The target is a CobQ/CobB/MinD/ParA nucleotide binding domain-containing protein from Gammaproteobacteria, and the sequence used here may be just one domain of it. Proteins of this family typically bind and hydrolyze ATP.

Target sequence: MTIYVIANQKGGVGKTTLSTNLAVALSKKGKTTLVDGDDQQSSIKWSKRRLQDSITTIALKDNLKEELQQLKQNNKYIVLDVAGRDSAEFRSALLTADVLIIPTQPSQTDIEVLPFVLRLVNTAKQVNKNLKTFVVLNKAPTNNKSTEIDAALELLQQVKSVKTLNTILRDRKQFRDAMIEGKSVLEMGSSKAKDELNEFLVEIL

The binder is a nanobody, a small single-domain antibody whose three loops, CDR1 to CDR3, usually do most of the binding.

Starting nanobody: DVQLQASGGGSVQAGGSLRLSCVASQNIDDFVFMGWYRQVPGSQRERVALILDDTIIYAGSVEGRFTISRDNAKNSIYLQMNNLKPEDSAVYYCRATDGQSYWGQGTQVTVSS

Modelled complex:
């Protein structure tokens, strides 16, 4: 039984895209529940558009600690899509998680907010000592010569408390098409988006 | 409880071939991915070849020379290694994951000049 948390304080960083694709990959291998902690309920909307092979998707509730105890009994995998703001829900998620994934856009302003969420993570690690924490660049430019990615990686090297993945998830149309269709890029044809997601899975699993 | 048994290593001259096998103690359809890693003493384990459902990923140094395959009926994966080079000498490990990593004990491959 493994609990994945996808979180960042900043909105619009692609948490839902990553959460839904991870949930699809895991659901092929065991019972999986996706918990939607987004204010706009994007994962629930995605789930309602999905036509086959449903994935249990529930809204984040005030009683997350109790809900997680029940979910653990009935699931092999749990994927939590949560805001990285300081809240009882986020603190509860961090205390129970096995893996935390922090998707970040490759801009200086997006990277500068990471220390806030990392302070909460470091506090949680005092109790949850086995928590694995990763940062992944997401919605990155598709141009291989982009200096923005290189600058972002240089800044992230200065952050000692997390591991930055080698995977770079770029701003690909197929990720957006998958969201609209209630699918994962894994359920679509060959693409660079699918390749990037498979590399992500290899690094975090 | 998951057991992975790697075999098929040995000594071969450069240009030669070897076939590695890894047998799992359970149905390999239950893993998110399986694959092969290798390690030279004093170095980290490095990825060689992985298989995830319909996708295969090779390290650049082995692409075109190595072929990973699976046989679900035998709960096995294989690594066919052709045109072996001295740089391919290492202990080869199979790995499987379902969110937790499982490793085989490894099999030694030695390639002589």
């Amino acid at each position: 039984m493994t609990i994945y948390v996808i979180a960042n304080q900043k909105g619009g960083v692609g948490k839902t895209t990553l959460s839904t694709n991870l949930a699809v990959a895991l659901s092929k291998k065991g019972k999986t529940t996706l918990v939607d902690g987004d204010d706009q309920q994007s994962s629930i909307k995605w789930s309602k558009r999905r036509l086959q092979d449903s994935i249990t998707t529930i809204a984040l509730k005030d009683n997350l600690k109790e809900e997680l105890q029940q979910l653990k009994q009935n699931n092999k995998y749990i994927v939590l899509d949560v805001a990285g703001r300081d809240s009882a829900e986020f603190r509860s998620a961090l205390l129970t998680a096995d893996v935390l994934i922090i998707p970040t856009q490759p801009s200086q302003t997006d990277i500068e907010v990471l220390p806030f969420v990392l302070r909460l993570v470091n506090t949680a690690k005092q109790v949850n000592k086995n928590l694995k924490t990763f940062v992944v660049l997401n919605k990155a430019p598709t141009n291989n010569k982009s200096t923005e990615i290189d600058a972002a990686l240089e800044l992230l090297q200065q952050v000692k408390s997390v591991k930055t993945l080698n995977t770079i998830l770029r701003d690909r149309k197929q990720f957006r098409d998958a969201m609209i269709e209630g699918k994962s890029v894994l359920e679509m044809g060959s693409s660079k988006a699918k390749d990037e997601l498979n590399e992500f899975l290899v690094e975090i699993l | 409880d998951v057991q992975l048994q790697a075999s098929g290593g040995g000594s071969v001259q450069a240009g030669g071939s070897l076939r590695l096998s890894c047998v799992a103690s359970q149905n390999i359809d239950d893993f998110v991915f399986m694959g092969w890693y290798r390690q030279v003493p004093g170095s980290q384990r490095e990825r060689v070849a992985l298989i995830l459902d319909d996708t295969i990923i090779y390290a650049g140094s082995v692409e075109g020379r190595f072929t990973i395959s699976r046989d679900n009926a035998k709960n096995s994966i294989y690594l066919q290694m052709n045109n072996l080079k001295p740089e391919d000498s290492a202990v080869y490990y199979c790995r499987a994951t379902d969110g937790q990593s499982y490793w085989g004990q490894g099999t030694q491959v030695t390639v002589s000049s």

Residue numbers simply count along each chain, not by an antibody scheme. Every structure and every outcome below comes from computation; nothing has been measured in a lab.

The site combines the target's last helix, including Asn198, Glu199 and Val202, with the chain's end at Leu205, plus Lys29 on another helix and Lys76 and Tyr77 nearby. It offers greasy patches ringed by charge. In the starting model, the binder's Val32 (CDR1) rests on Lys29 and Leu205, while Phe33 (CDR1), Leu50 and Leu52 (both CDR2) cover Val202. Arg47, in the framework, forms a salt bridge with Glu199, and Asp98 (CDR3) forms one with Lys76.

The first design is Val32Phe/Thr97His, and it is much less likely to bind than the starting sequence, by the model. Val32 sits against the target's Lys29 and Leu205, and Thr97, in CDR3, also touches Leu205. The new side chains can't be placed reliably, so the contacts don't show which one hurts. The starting sequence remains the parent sequence.

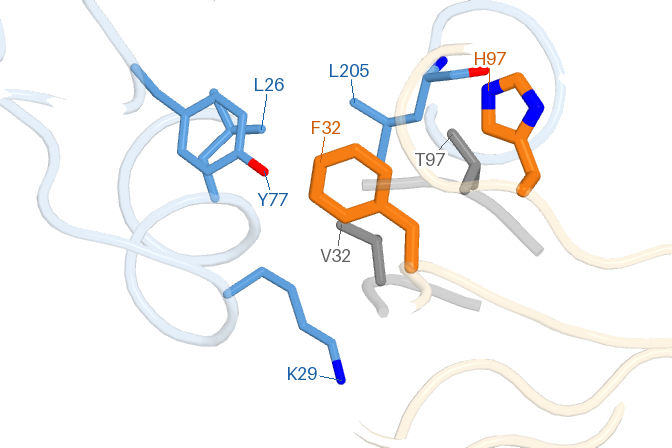
Val32Phe and Thr97His near the target's Leu26, Lys29, Tyr77 and Leu205, with old side chains in gray, new ones in orange and target residues in blue. Throughout, dashed lines are the polar contacts of just the one model drawn; the text follows the consensus of the predictions, so the two can differ.

Next comes Val32Phe/Ile57Lys, which ranks worse than the parent sequence. Ile57, in CDR2, only grazes the target's Asn198, Glu199 and Val202, so little contact is at stake there. Again the model offers no dependable position for either new residue, and the cause stays open. The parent sequence is unchanged.

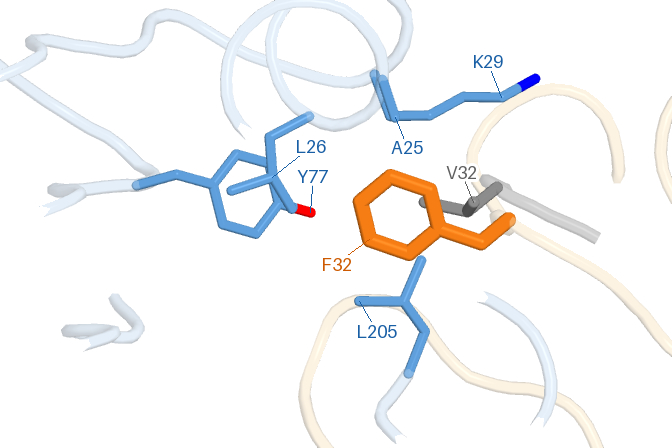
Val32Phe beside the target's Ala25, Leu26, Lys29, Tyr77 and Leu205.

Val32Phe/Thr97Ser is predicted to be helpful, and it becomes the parent sequence. Phe32 now reaches Leu26 and Tyr77 as well as Lys29 and Leu205, and Ser97 hydrogen-bonds to the backbone of Leu205. Some contacts are traded away, including Arg95's hydrogen bond to that same backbone. The larger aromatic side chain probably covers more of the greasy surface. Since the first design also carries Val32Phe, the comparison favors serine over histidine at position 97.

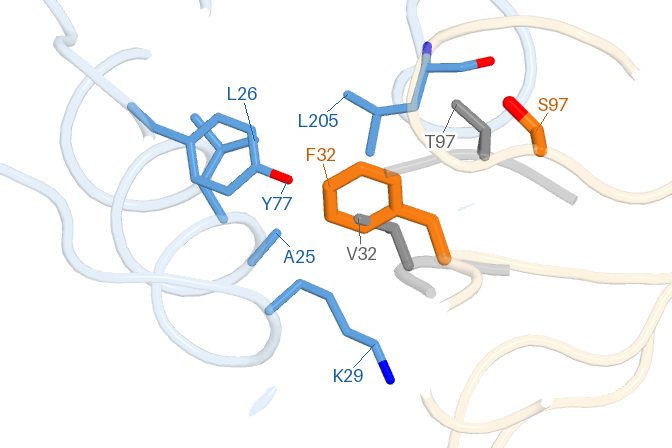
Val32Phe and Thr97Ser near the target's Ala25, Leu26, Lys29, Tyr77 and Leu205.

With Leu52Asn/Ser97His, the predicted effect is strongly negative. In the parent sequence, Leu52 lies against the target's Val202 and Ser97 holds the backbone of Leu205. Asparagine is polar, so it is likely a poorer partner for valine, but the pair was changed together and the new pose is unclear. The parent sequence stays.

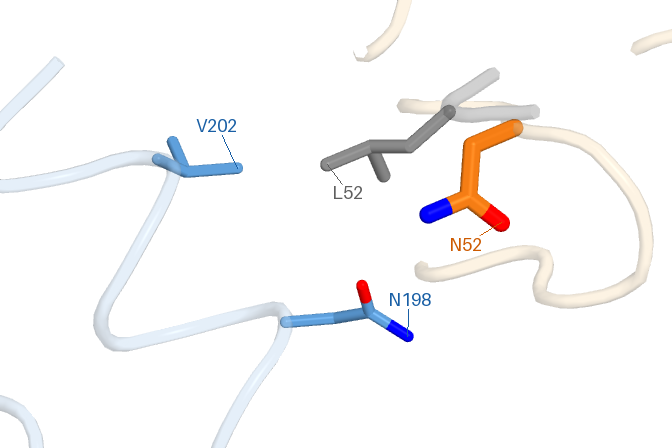
Leu52Asn close to the target's Asn198 and Val202.

Phe32Trp/Gly99Phe is predicted to be very harmful. Phe32 already touches Leu26, Lys29, Tyr77 and Leu205, while Gly99, in CDR3, just brushes Leu205. Both mutations add bulk, and one plausible reading is that the site lacks room for it. The model settles on no clear arrangement, and the parent sequence is kept.

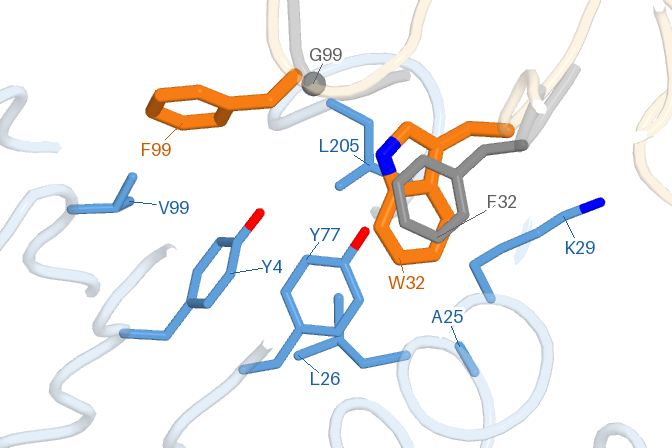
Phe32Trp and Gly99Phe around the target's Tyr4, Ala25, Leu26, Lys29, Tyr77, Val99 and Leu205.

The design Asp30Glu/Thr55Leu ranks far worse than the parent sequence, which therefore stands. Asp30 (CDR1) makes only light contact with the target's Lys29, and glutamate keeps its negative charge. Thr55 (CDR2) hydrogen-bonds to Asn198, something leucine's side chain cannot do. That loss may matter, though the two mutations are never separated.

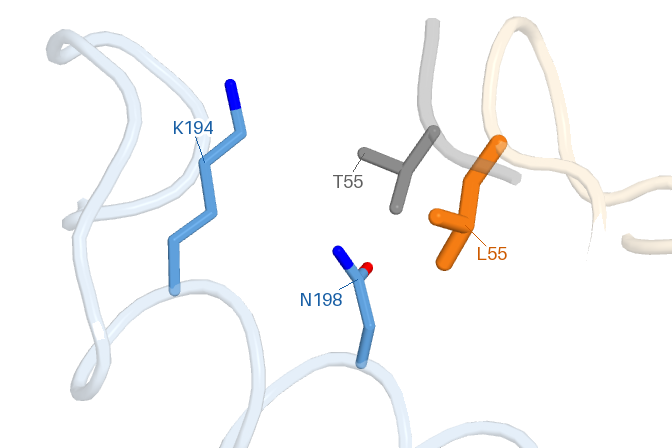
Thr55Leu near the target's Lys194 and Asn198.

Phe31Tyr/Phe33Leu is also much less likely to bind, by the model. Both residues are in CDR1: Phe31 hydrogen-bonds to Lys29 through its backbone, and Phe33 packs against Val202 and Leu205. Leucine gives up Phe33's aromatic ring, which may weaken that greasy contact. No reliable pose confirms it, and the parent sequence does not change.

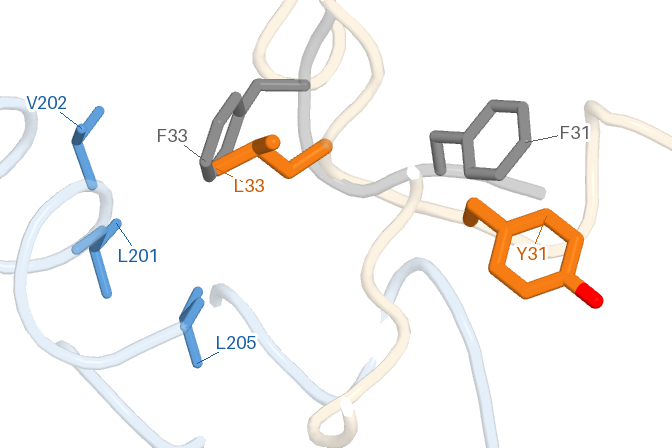
Phe33Leu and Phe31Tyr near the target's Leu201, Val202 and Leu205.

Then Phe32Leu/Leu50Ile, predicted to be harmful, though less severely than the last few. Phe32 spans Leu26, Lys29, Tyr77 and Leu205, and Leu50 covers Val202. Both replacements are still greasy, so greasiness alone seems not to be enough; the lost ring at position 32 is one candidate. The parent sequence carries on.

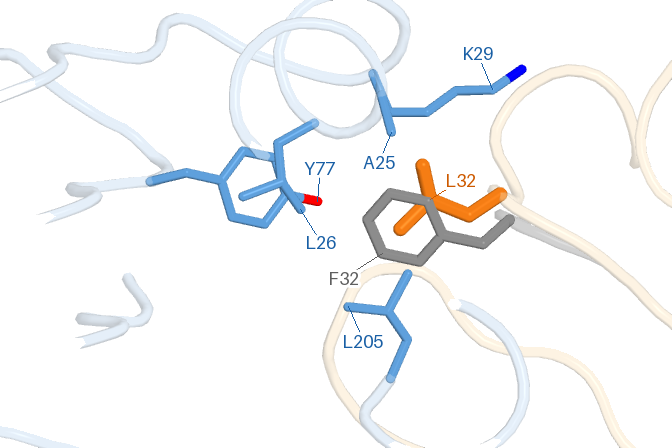
Phe32Leu among the target's Ala25, Leu26, Lys29, Tyr77 and Leu205.

For Leu50Phe/Ser97Gly, the predicted effect is again strongly negative, so the parent sequence holds. Leu50 packs on the target's Val202, and phenylalanine is bulkier there. Ser97 hydrogen-bonds to the backbone of Leu205 with its side chain, and glycine has no side chain to do so. Either change could contribute to the loss.

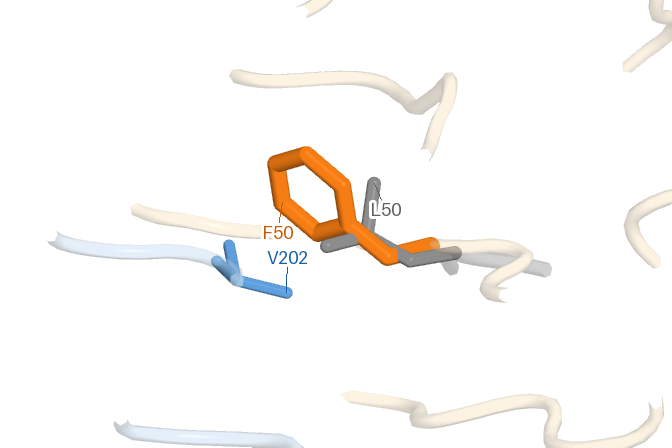
Leu50Phe facing the target's Val202.

Ile57Lys/Asp98Ile ranks better than the parent sequence and replaces it. Where Ile57 merely skimmed the target, Lys57 forms a salt bridge with Asp195, a sensible match of opposite charges. Position 98 only brushes Tyr77 both before and after, so the contacts don't explain what isoleucine adds. Ile57Lys also appeared in a losing design, so its benefit may depend on its company.

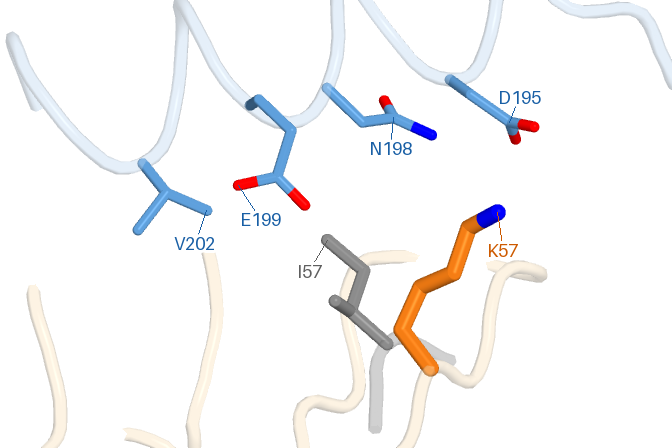
Ile57Lys near the target's Asp195, Asn198, Glu199 and Val202.

Leu52Asn/Ser97His returns, now on the new parent sequence, and is once more predicted to be very harmful. Leu52 here leans on Asn198, and Ser97 still hydrogen-bonds to the backbone of Leu205. Neither replacement has a trustworthy position. Lys57 and Ile98 evidently don't rescue the pair, and the parent sequence remains.

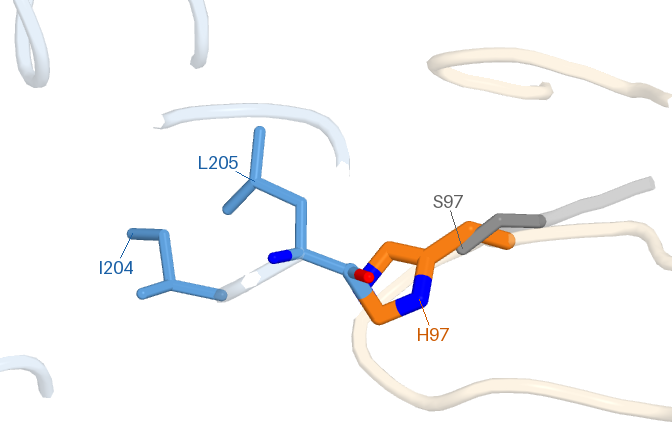
Ser97His near the target's Ile204 and Leu205.

Leu52Phe/Gln100Leu is more likely to bind, by the model, and becomes the parent sequence. Phe52 keeps Leu52's contact with Asn198. Leu100 (CDR3), where glutamine had only grazed Leu205, now packs on Thr2, perhaps because a greasy side chain suits that spot better. Arg95 regains its hydrogen bond to the backbone of Leu205, while Lys57 loses its salt bridge with Asp195. The credit can't be divided between the two mutations.

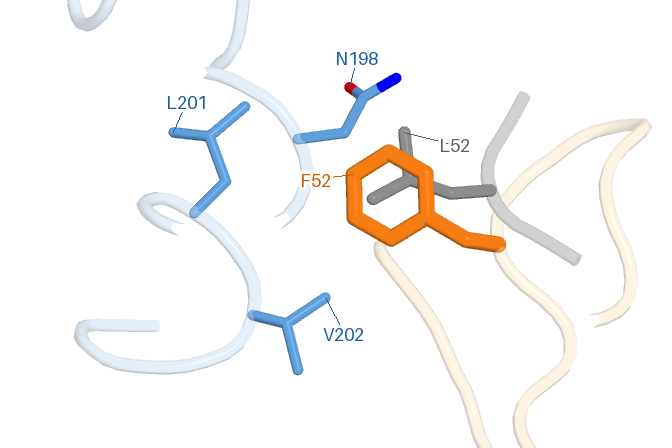
Leu52Phe near the target's Asn198, Leu201 and Val202.

Ser97His/Leu100Gln ranks far worse than the parent sequence, which is retained. It restores the original glutamine at position 100, giving up the contact with Thr2, and puts histidine where Ser97 packs against Leu205. The new pose is uncertain, but histidine's larger size may be part of the trouble.

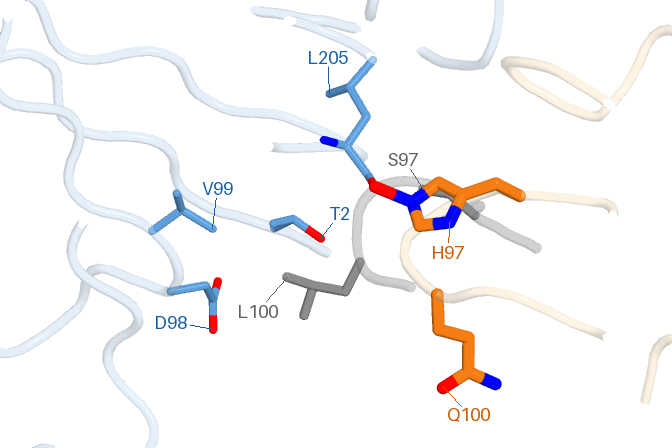
Leu100Gln and Ser97His near the target's Thr2, Asp98, Val99 and Leu205.

Ser97His/Ser101Ala follows, and the predicted effect is strongly negative. Ser101, in CDR3, hydrogen-bonds to the backbone of Leu205 through its side chain, and alanine lacks the hydroxyl to do that. With histidine present too, the damage can't be pinned on either mutation. The parent sequence is untouched.

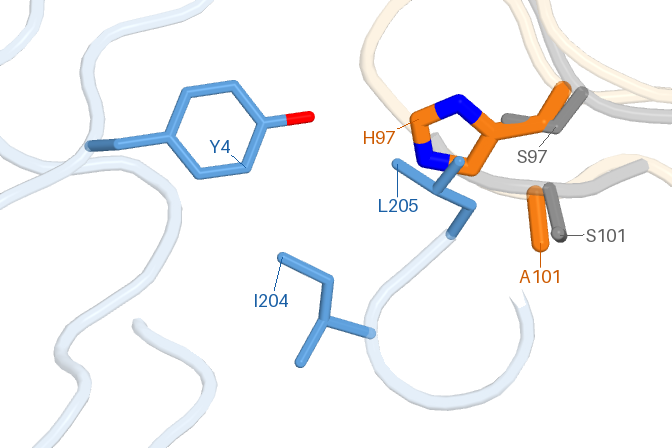
Ser97His and Ser101Ala near the target's Tyr4, Ile204 and Leu205.

The last design, Phe52Asn/Ser97His, is less likely to bind than the parent sequence, by the model. This time His97 is placed: it packs on Val202 and Leu205 and hydrogen-bonds to their backbones. Yet Arg95 loses its own hydrogen bonds to those two backbones, and Asn52 finds no steady partner where Phe52 had packed on Asn198. Gaining contacts at one position doesn't guarantee a better interface.

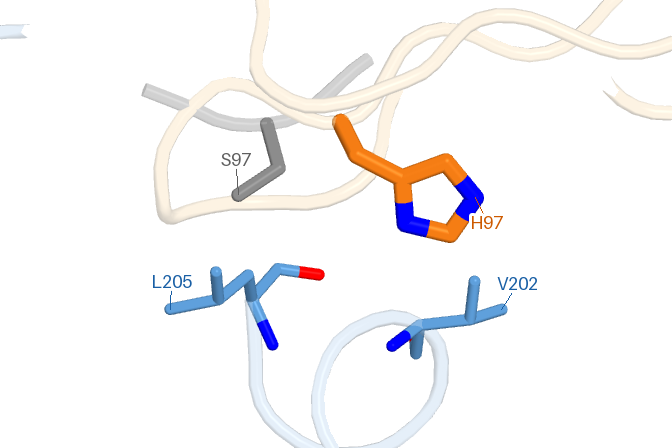
Ser97His near the target's Val202 and Leu205.

The best design is therefore the Leu52Phe/Gln100Leu one, which ranks far better than the starting sequence. It carries Val32Phe, Leu52Phe, Ile57Lys, Thr97Ser, Asp98Ile and Gln100Leu, and its modelled interface is held with moderate confidence.

Final nanobody: DVQLQASGGGSVQAGGSLRLSCVASQNIDDFFFMGWYRQVPGSQRERVALIFDDTIKYAGSVEGRFTISRDNAKNSIYLQMNNLKPEDSAVYYCRASIGLSYWGQGTQVTVSS

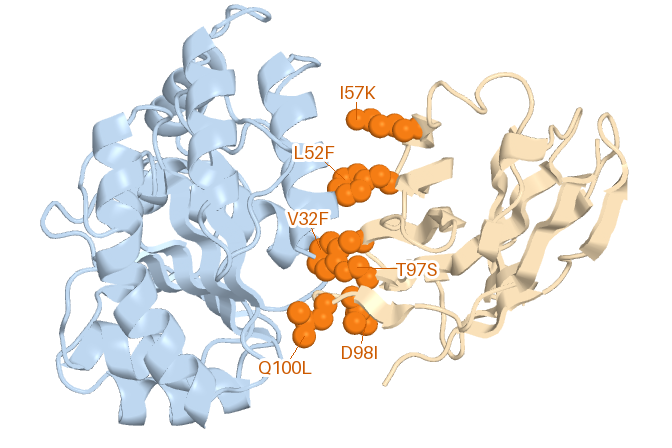
The whole final complex, with the target in pale blue, the binder in pale orange and the side chains that differ from the start as orange spheres.

What does this target want from a binder? The predictions favor a greasy center around Val202 and Leu205. Phenylalanine at position 32 appears in every improved design, while tryptophan and leucine there fall in losing pairs. Phe33 and Leu50 also serve this center, and the replacements tried for them all lose, though always alongside another mutation.

Around that center, polar and charged groups do the holding. Position 97 favors a small side chain with a hydroxyl: serine beats histidine in the one direct comparison, and every design with histidine there loses. Ser101 and Arg95 also hydrogen-bond to the backbone at the chain's end, so they look worth keeping. Arg47 pairs with Glu199, and in the final model Lys57 does too, which suits the acidic residues on that helix, although lysine's record is mixed.

Positions 52 and 100 seem to prefer phenylalanine and leucine, but those arrived together, and asparagine at 52 was only ever tried beside histidine at 97. Isoleucine at 98 is likewise unproven by itself. The safest reading is to avoid histidine at 97, and to be wary of extra bulk at 32 and 99 and of losing the hydroxyls at 55 and 101.